# A nanobody against a bacterial metallo-beta-lactamase domain protein

The target is a bacterial protein containing a metallo-beta-lactamase domain. The site is a helical surface flanked by loops, with a mixture of aromatic, small and acidic residues.

Target sequence: MEGHDLVIIDAGHTDTAVSTCLYVPSAGLLVGGDVVYNGIHVYLGETDLRTRRDWIETLDRIESLSPTAVVAGHKKPDNQDAPGIIAETRQYLRDFDELNRSTSTAHELYEAMLARHPDRANPGSLWEASNAVKKQP

Starting nanobody (VHH): EVQLVESGGGLVQPGGSLRLSCTASGMISGIRMMGWYRQAPGNQRELAATIFSDGSIYYADSVKGRFTISRDKNTVYLQMNSLKPEDTAVYYCHLDLRLGGGDVAEYWGQGTQVTVSS

This is the structural model for those sequences.
């Protein structure tokens, strides 16, 4: 009887210290866990510039697998499991780093990110992350 | 489960006042923000006022100077003074809780109608 091959991908530090993905090549399915967010503000309160850069590299690696469906660990209930959420998560991380450099206060960063990402749920994660990054030297 | 109970809506004449309240119950593990959104017929829901975890407050430009938000533990209040017909909307309580790992933790009340009419 046929089985499905399962590939475990060590994703390193993402929103928390250790993350993994599961890739099912026969189904084109990536179970992204905490590596990808789907319509939810990304939890960045425990990250720094280096770990966010490493996270982007991980997103590039899983995108190169060309999955046809991507299941995020953090997902708006009515959203589809579209592979495009990899790129959306990457862009969120890039926007956060850009706007952190161009803002002075947590409130400024929070508002600028909301303007760029108005439809994501869970804005308290962004508020926490904005406070955390503005306290870093 | 977390529940939000809103009260204080109603019909009022222009220039009048109303006070909304919303109490959060259930497993309240830490509030990152509480506030009020409103939705007029045919419009998208919009922010009116928010209290953040650090005690700071944000008001939409359309309500500054007329509305006052305050919080006492798990209850948020909106004092609405100098009400105008354009303040007519359904007002929704919004709660965002601290949960670890980016879990979705926002909750919404069922809404309370505010009608400002002569």

Numbering is sequential along each chain, without an antibody scheme. No experiments are involved: structures and binding effects alike are computed.

In the starting model, the binder's CDR1 and CDR2 meet the target's His107, Tyr110, Glu111, Pro123 and Trp127, while CDR3 runs past target Asn122 and Gly124. Binder Arg32 and Arg98 both form salt bridges with target Glu128. Each step makes substitutions in the incumbent, the best design so far, and is judged against it.

## Met33→Phe + Asp54→Tyr

Predicted binding with Met33→Phe + Asp54→Tyr worsens sharply. In the incumbent, Met33 fits against target Tyr110, Pro123 and Trp127, and Asp54 also touches Trp127. Rigid rings may crowd this aromatic surface, but the variant has no reliable placement in which to check. Both substitutions are dropped.

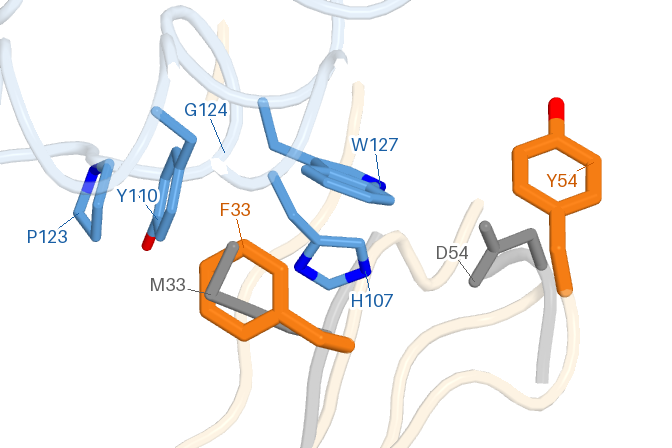
Met33→Phe + Asp54→Tyr laid onto the incumbent's pose near target Tyr110, Pro123 and Trp127, with old side chains gray, new ones orange and target residues blue. These views use one predicted model apiece and draw its polar contacts as dashes; some don't hold up in repeat predictions, and the text doesn't count them.

## Asp96→Glu + Glu106→Phe

Computed for Asp96→Glu + Glu106→Phe: much weaker binding. The original CDR3 acids hydrogen-bond to the target backbone, Asp96 at Gly124 and Glu106 at Asn122. Phenylalanine cannot make such a bond, and glutamate moves its carboxylate one carbon further out. Either could matter; the variant's pose is uncertain, and the incumbent stays.

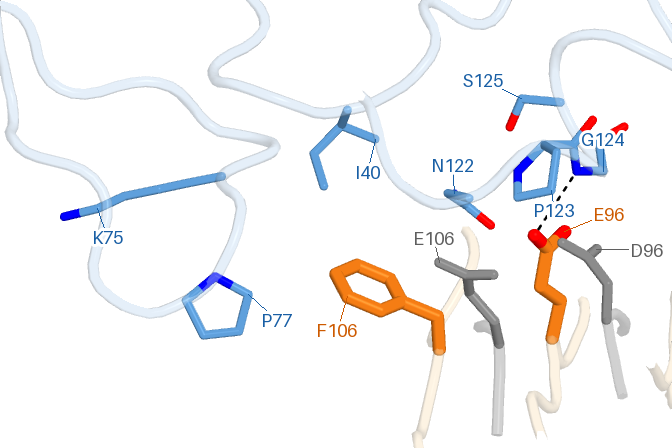
Asp96→Glu + Glu106→Phe beside target Asn122, Pro123 and Gly124.

## Phe52→Tyr + Arg98→Lys

Bearing Phe52→Tyr + Arg98→Lys, the binder is predicted to bind less strongly. Phe52 sits among target His107, Tyr110 and Trp127, where an added hydroxyl may lack room or a partner. Lysine retains the charge with which Arg98 pairs with target Glu128. No dependable pose emerges to separate the effects, and neither substitution is kept.

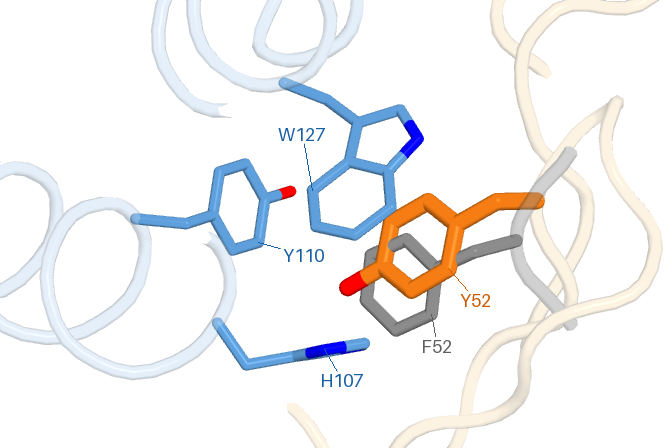
Phe52→Tyr among target His107, Tyr110 and Trp127.

## Tyr58→Val + Asp96→Tyr

Modelled binding with Tyr58→Val + Asp96→Tyr deteriorates greatly. Valine may be too short to reach target Glu111 as Tyr58 does, while a bulky ring replaces the acid bonded to the backbone of target Gly124. The new contacts cannot be established, and the pair is discarded.

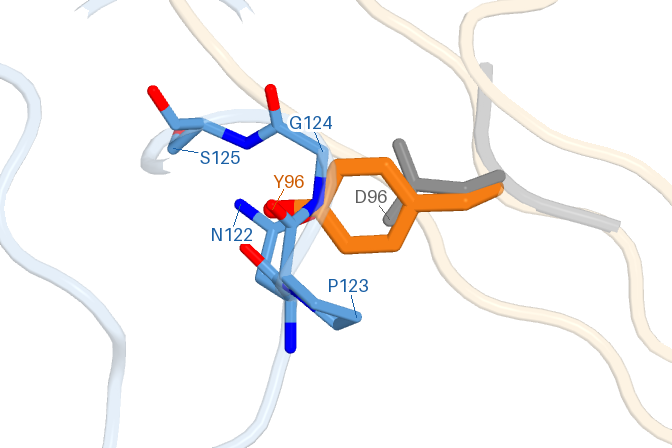
Asp96→Tyr laid onto the incumbent's pose beside target Asn122 through Ser125.

## Arg32→Leu + Gly101→Ile

Computed for Arg32→Leu + Gly101→Ile: tighter binding. In CDR1, Leu32 gives up arginine's hydrogen bond to target Asn122 and salt bridge to Glu128, but stays against Gly124 and reaches Trp127. In CDR3, Gly101 only grazes target Tyr43, whereas Ile101 rests against Glu46.

Nearby, binder His94 and Asp96 gain contact with target Pro123, and binder Asp103 loses its backbone bond to Asn122. Added nonpolar contact plausibly outweighs the lost polar bonds, though the credit cannot be divided. This variant becomes the incumbent.

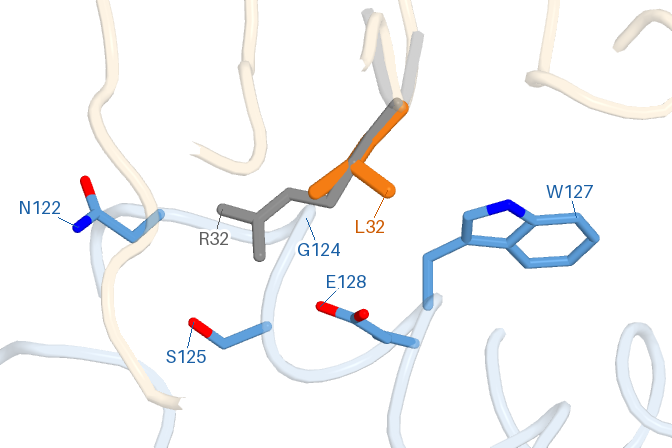
Arg32→Leu near target Asn122, Gly124, Trp127 and Glu128.

## Asp96→Glu

Bearing Asp96→Glu alone, the binder is expected to bind far less strongly. Asp96 now lies against target Asn122, Pro123 and Gly124, still bonded to the Gly124 backbone. The variant cannot be placed reliably, but with charge unchanged, the extra length is the likely problem. Aspartate stays.

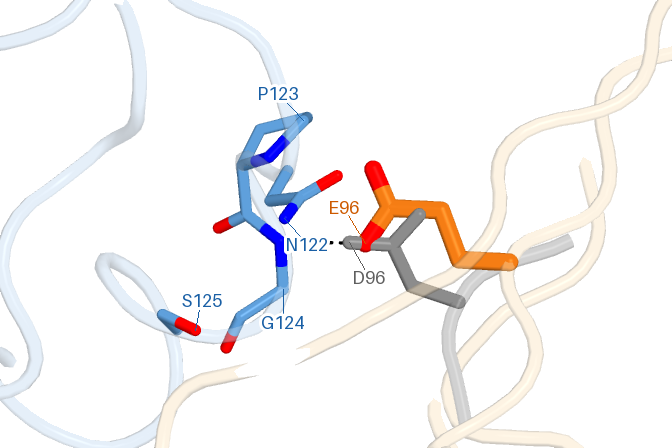
Asp96→Glu beside target Asn122, Pro123 and Gly124.

## Asp96→Glu + Gly102→Thr

Predicted binding with Asp96→Glu + Gly102→Thr worsens. Glu96 preserves the bond to target Gly124, and Thr102 meets target Asp15 and Tyr43, where glycine makes little contact. However, binder Met33 loses target Tyr110 and Trp127, and binder Phe52 loses His107. Threonine seems to soften the cost of glutamate, but the incumbent stands.

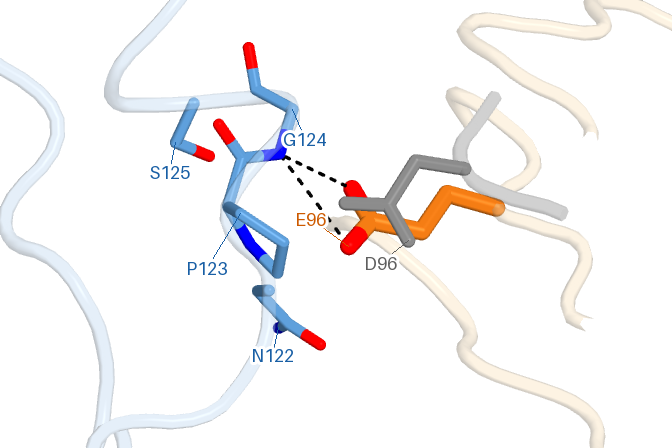
Asp96→Glu against target Asn122 through Ser125.

## Asp54→Tyr + Arg98→Tyr

Computed for Asp54→Tyr + Arg98→Tyr: far weaker binding. Tyr98 cannot reproduce arginine's salt bridge with target Glu128, and Tyr54 again puts a ring where a small acid touches target Trp127. Lost charge and crowding are both plausible, although no trustworthy pose confirms either. Neither substitution is retained.

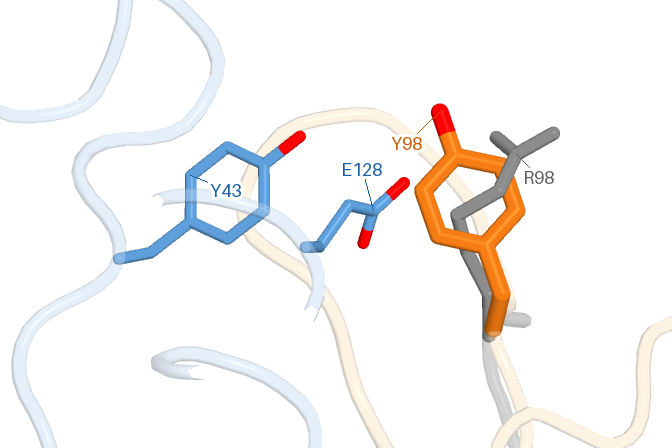
Arg98→Tyr laid onto the incumbent's pose, with target Tyr43 and Glu128.

## Ser56→His + Asp96→Thr

Bearing Ser56→His + Asp96→Thr, the binder is predicted to bind more strongly. His56 keeps contact with target His107 but loses serine's hydrogen bond to it, a role that binder Asp54 takes over. Thr96 touches only target Gly124 and gives up the backbone bond.

Binder Val104 gains target Tyr43, while Met33 loses Tyr110 and Trp127. Removing a charge from a confined space may help, though neither substitution is isolated. Both pass into the new incumbent.

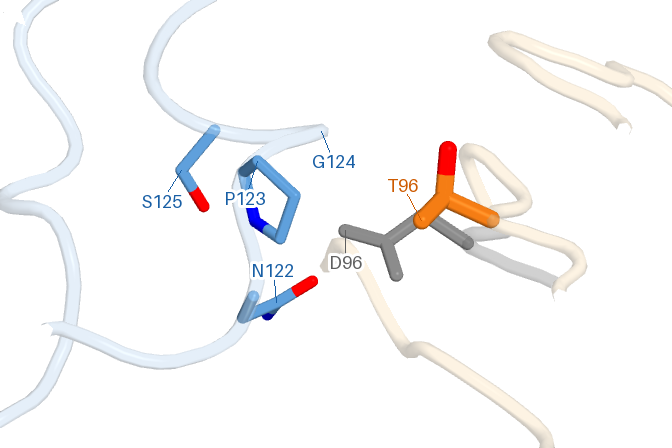
Asp96→Thr beside target Asn122, Pro123 and Gly124.

## Gly102→Thr + Val104→Ser

Modelled binding with Gly102→Thr + Val104→Ser worsens greatly. Thr102 touches target Thr16 and Tyr43, while the backbone hydrogen bond to Tyr43 passes from binder Gly102 to Ile101. Ser104 trades valine's packing against target Tyr43, Gly124 and Ser125 for new hydrogen bonds to Asn122 and Ser125. Such bonds must compete with water and may not repay the lost packing. The incumbent remains.

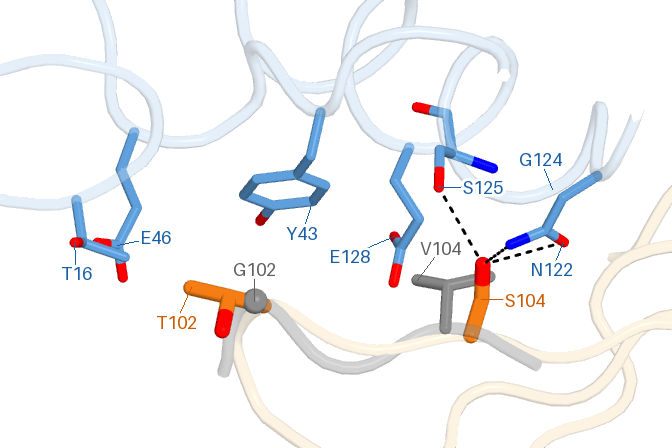
Gly102→Thr + Val104→Ser near target Thr16, Tyr43, Asn122 and Ser125.

## Thr96→Glu + Ile101→Arg

Computed for Thr96→Glu + Ile101→Arg: much weaker binding. Glu96 restores the bond to the target's Gly124 backbone, and Arg101 adds a salt bridge with target Glu46. Yet the pose shifts: binder Leu32 and Ser53 lose target Trp127, and Phe52 loses His107. The local gains appear to come at the expense of the aromatic surface, and both substitutions are dropped.

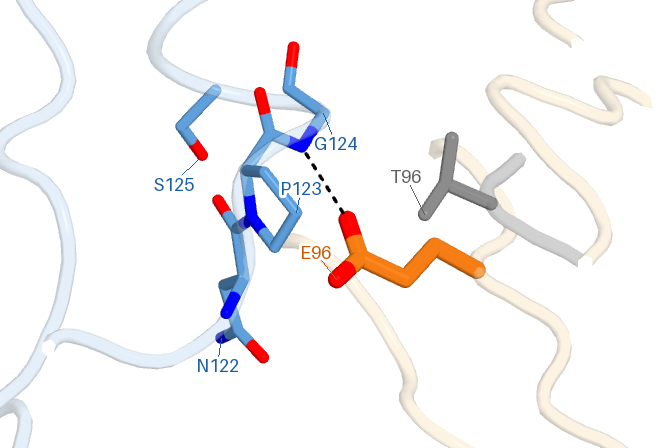
Thr96→Glu near target Asn122 through Ser125.

## Thr96→Glu + Val104→Ser

Bearing Thr96→Glu + Val104→Ser, the binder is expected to bind much less strongly. Glu96 presses against target Asn122, Pro123 and Gly124 and bonds to the backbone, while Ser104 replaces valine's contacts with a hydrogen bond to Asn122. The same Trp127 and His107 contacts disappear as in the previous step, which points to the shared glutamate. The incumbent is unchanged.

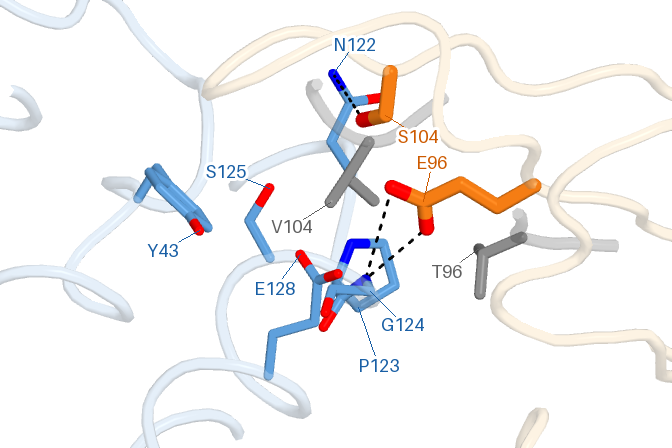
Thr96→Glu + Val104→Ser near target Tyr43, Asn122, Gly124 and Ser125.

## His94→Trp + Arg98→Lys

Predicted binding with His94→Trp + Arg98→Lys holds about level. Trp94 touches target Pro123 as histidine does, and Lys98 preserves the salt bridge with target Glu128. Binder Met33 regains Tyr110 and Trp127, while minor contacts lapse elsewhere. Lysine thus seems tolerable, casting suspicion on Tyr52 in the earlier pairing. With no clear gain, His94 and Arg98 stay.

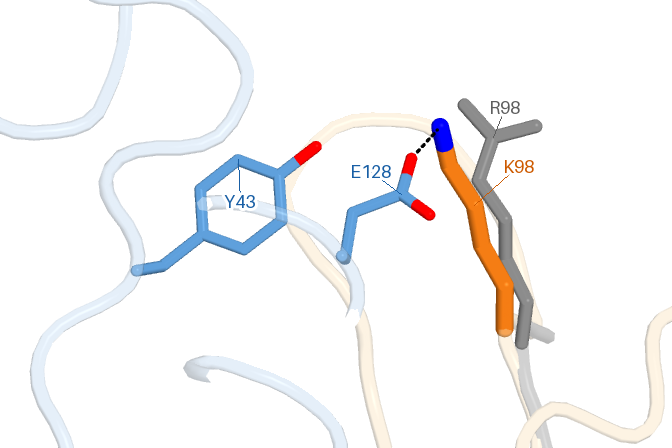
Arg98→Lys with target Tyr43 and Glu128.

## Thr96→Glu

Computed for Thr96→Glu alone: far weaker binding. A compact, neutral contact with target Gly124 gives way to a long, charged side chain, and the variant has no dependable pose. Glutamate by itself is now unfavorable against both aspartate and threonine, consistent with limited room. Threonine stays.

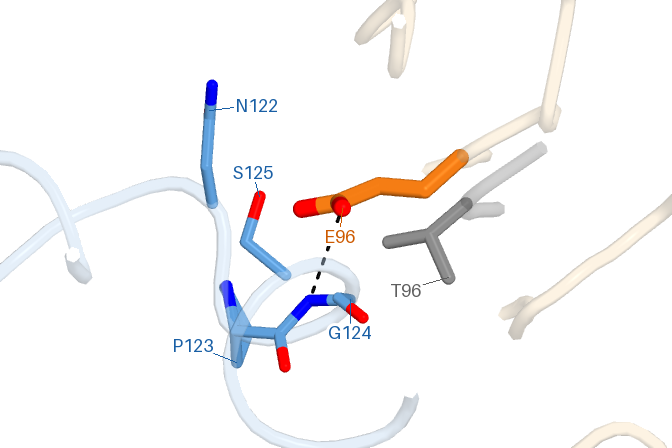
Thr96→Glu beside target Asn122, Pro123 and Gly124.

## Ser53→Arg + Ala105→Ile

Bearing Ser53→Arg + Ala105→Ile, the binder is predicted to bind far less strongly. Ser53 hydrogen-bonds to target Trp127, and Ala105 only brushes target Asn122. Arginine is unlikely to reproduce serine's short-range geometry, and isoleucine adds bulk within CDR3. The placement is too uncertain to assign the cause, and neither is kept.

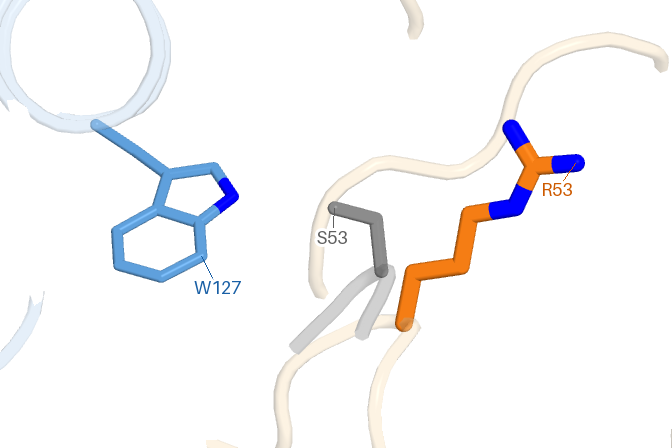
Ser53→Arg beside target Trp127.

## Thr96→Gly

Modelled binding with Thr96→Gly improves. Gly96 gives up threonine's contact with target Gly124 and makes no steady contact of its own. The gains appear in CDR1, where Leu32 forms a backbone hydrogen bond to target Trp127 and Met33 reaches Tyr110 and Gly124. Removing the side chain probably lets these neighbors settle closer to the target. This variant becomes the incumbent.

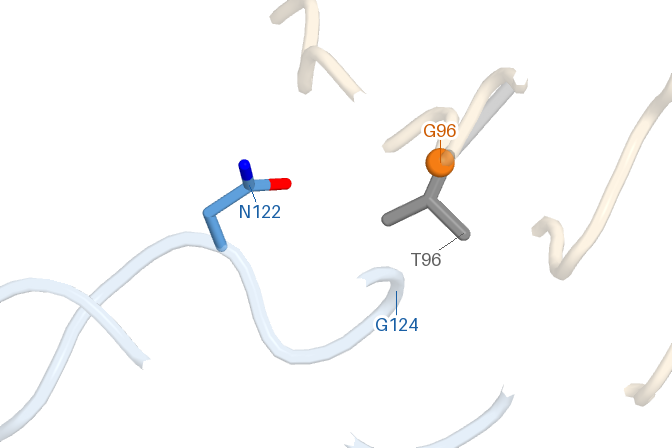
Thr96→Gly near target Asn122 and Gly124.

## Ser53→Ile + Glu106→Asn

Computed for Ser53→Ile + Glu106→Asn: much weaker binding. Isoleucine lacks the hydroxyl that bonds to target Trp127. Asparagine is shorter than Glu106, which lies along target Ala121 and Asn122 and bonds to the Asn122 backbone. Both anchors may be lost, though the pose is unresolved. The pair is discarded.

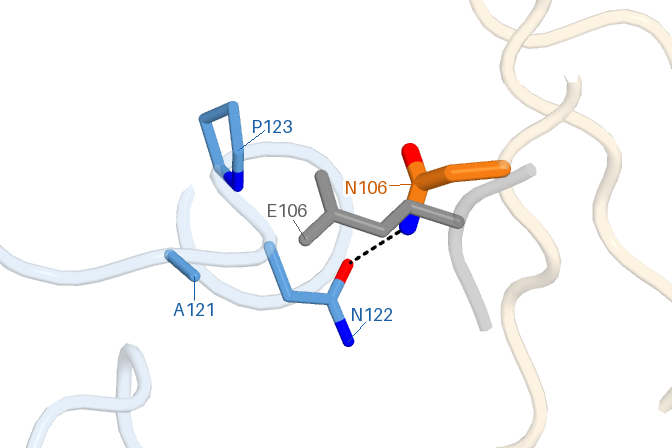
Glu106→Asn beside target Ala121, Asn122 and Pro123.

## Gly102→Arg + Val104→Ser

Bearing Gly102→Arg + Val104→Ser, the binder is expected to bind less strongly. Arg102 reaches target Thr16 and Tyr43 and forms a salt bridge with Glu46, but loses glycine's backbone bond to Tyr43. Ser104 again exchanges packing for a hydrogen bond, here to target Ser125. Binder Ile101 loses Glu46, and Leu32 its backbone bond to Trp127. The new polar contacts apparently fail to compensate, so the incumbent stays.

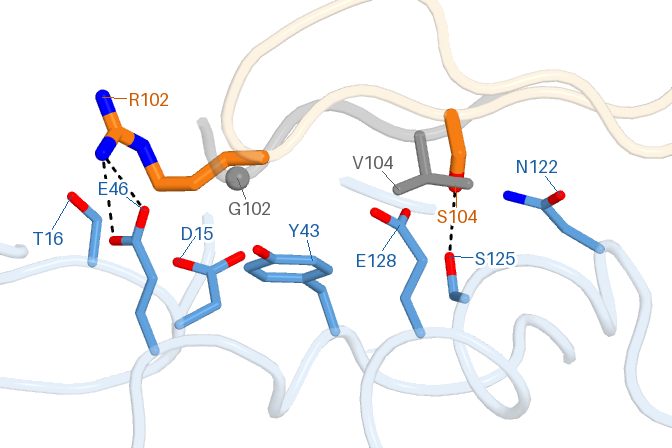
Gly102→Arg + Val104→Ser near target Thr16, Tyr43, Glu46 and Ser125.

## The resulting design

The best design carries Arg32→Leu + Ser56→His + Asp96→Gly + Gly101→Ile. It is predicted to bind far better than the starting nanobody, with a confidently modelled interface.

Final sequence: EVQLVESGGGLVQPGGSLRLSCTASGMISGILMMGWYRQAPGNQRELAATIFSDGHIYYADSVKGRFTISRDKNTVYLQMNSLKPEDTAVYYCHLGLRLGIGDVAEYWGQGTQVTVSS

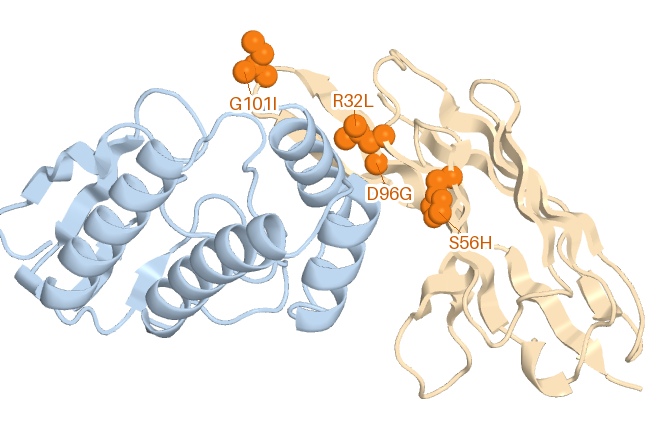
The whole final complex, with the target pale blue, the binder pale orange and side chains that differ from the start as orange spheres.

## What the target wants

The predictions favor close packing around the target's His107, Tyr110, Pro123, Gly124 and Trp127. Nonpolar binder residues Leu32, Met33 and Phe52 cover this surface, edged by the small hydrogen-bonding Ser53 and Asp54, with His56 against His107.

In CDR3, they favor a positive charge at binder position 98 for target Glu128, and Glu106 for the Asn122 backbone. Ile101 and Val104 supply aliphatic contact with target Glu46 and Tyr43, and Gly102 bonds to Tyr43 through its backbone. Most of these preferences rest on paired substitutions and are tentative.

The firmest concerns binder position 96, where glycine is favored and glutamate should be avoided. The predictions also caution against serine at 104, larger residues at 53 and 54, and arginines reaching for target Glu46. Here a new hydrogen bond or salt bridge appears to be a poor trade when it costs packing around the target's Trp127 and Gly124.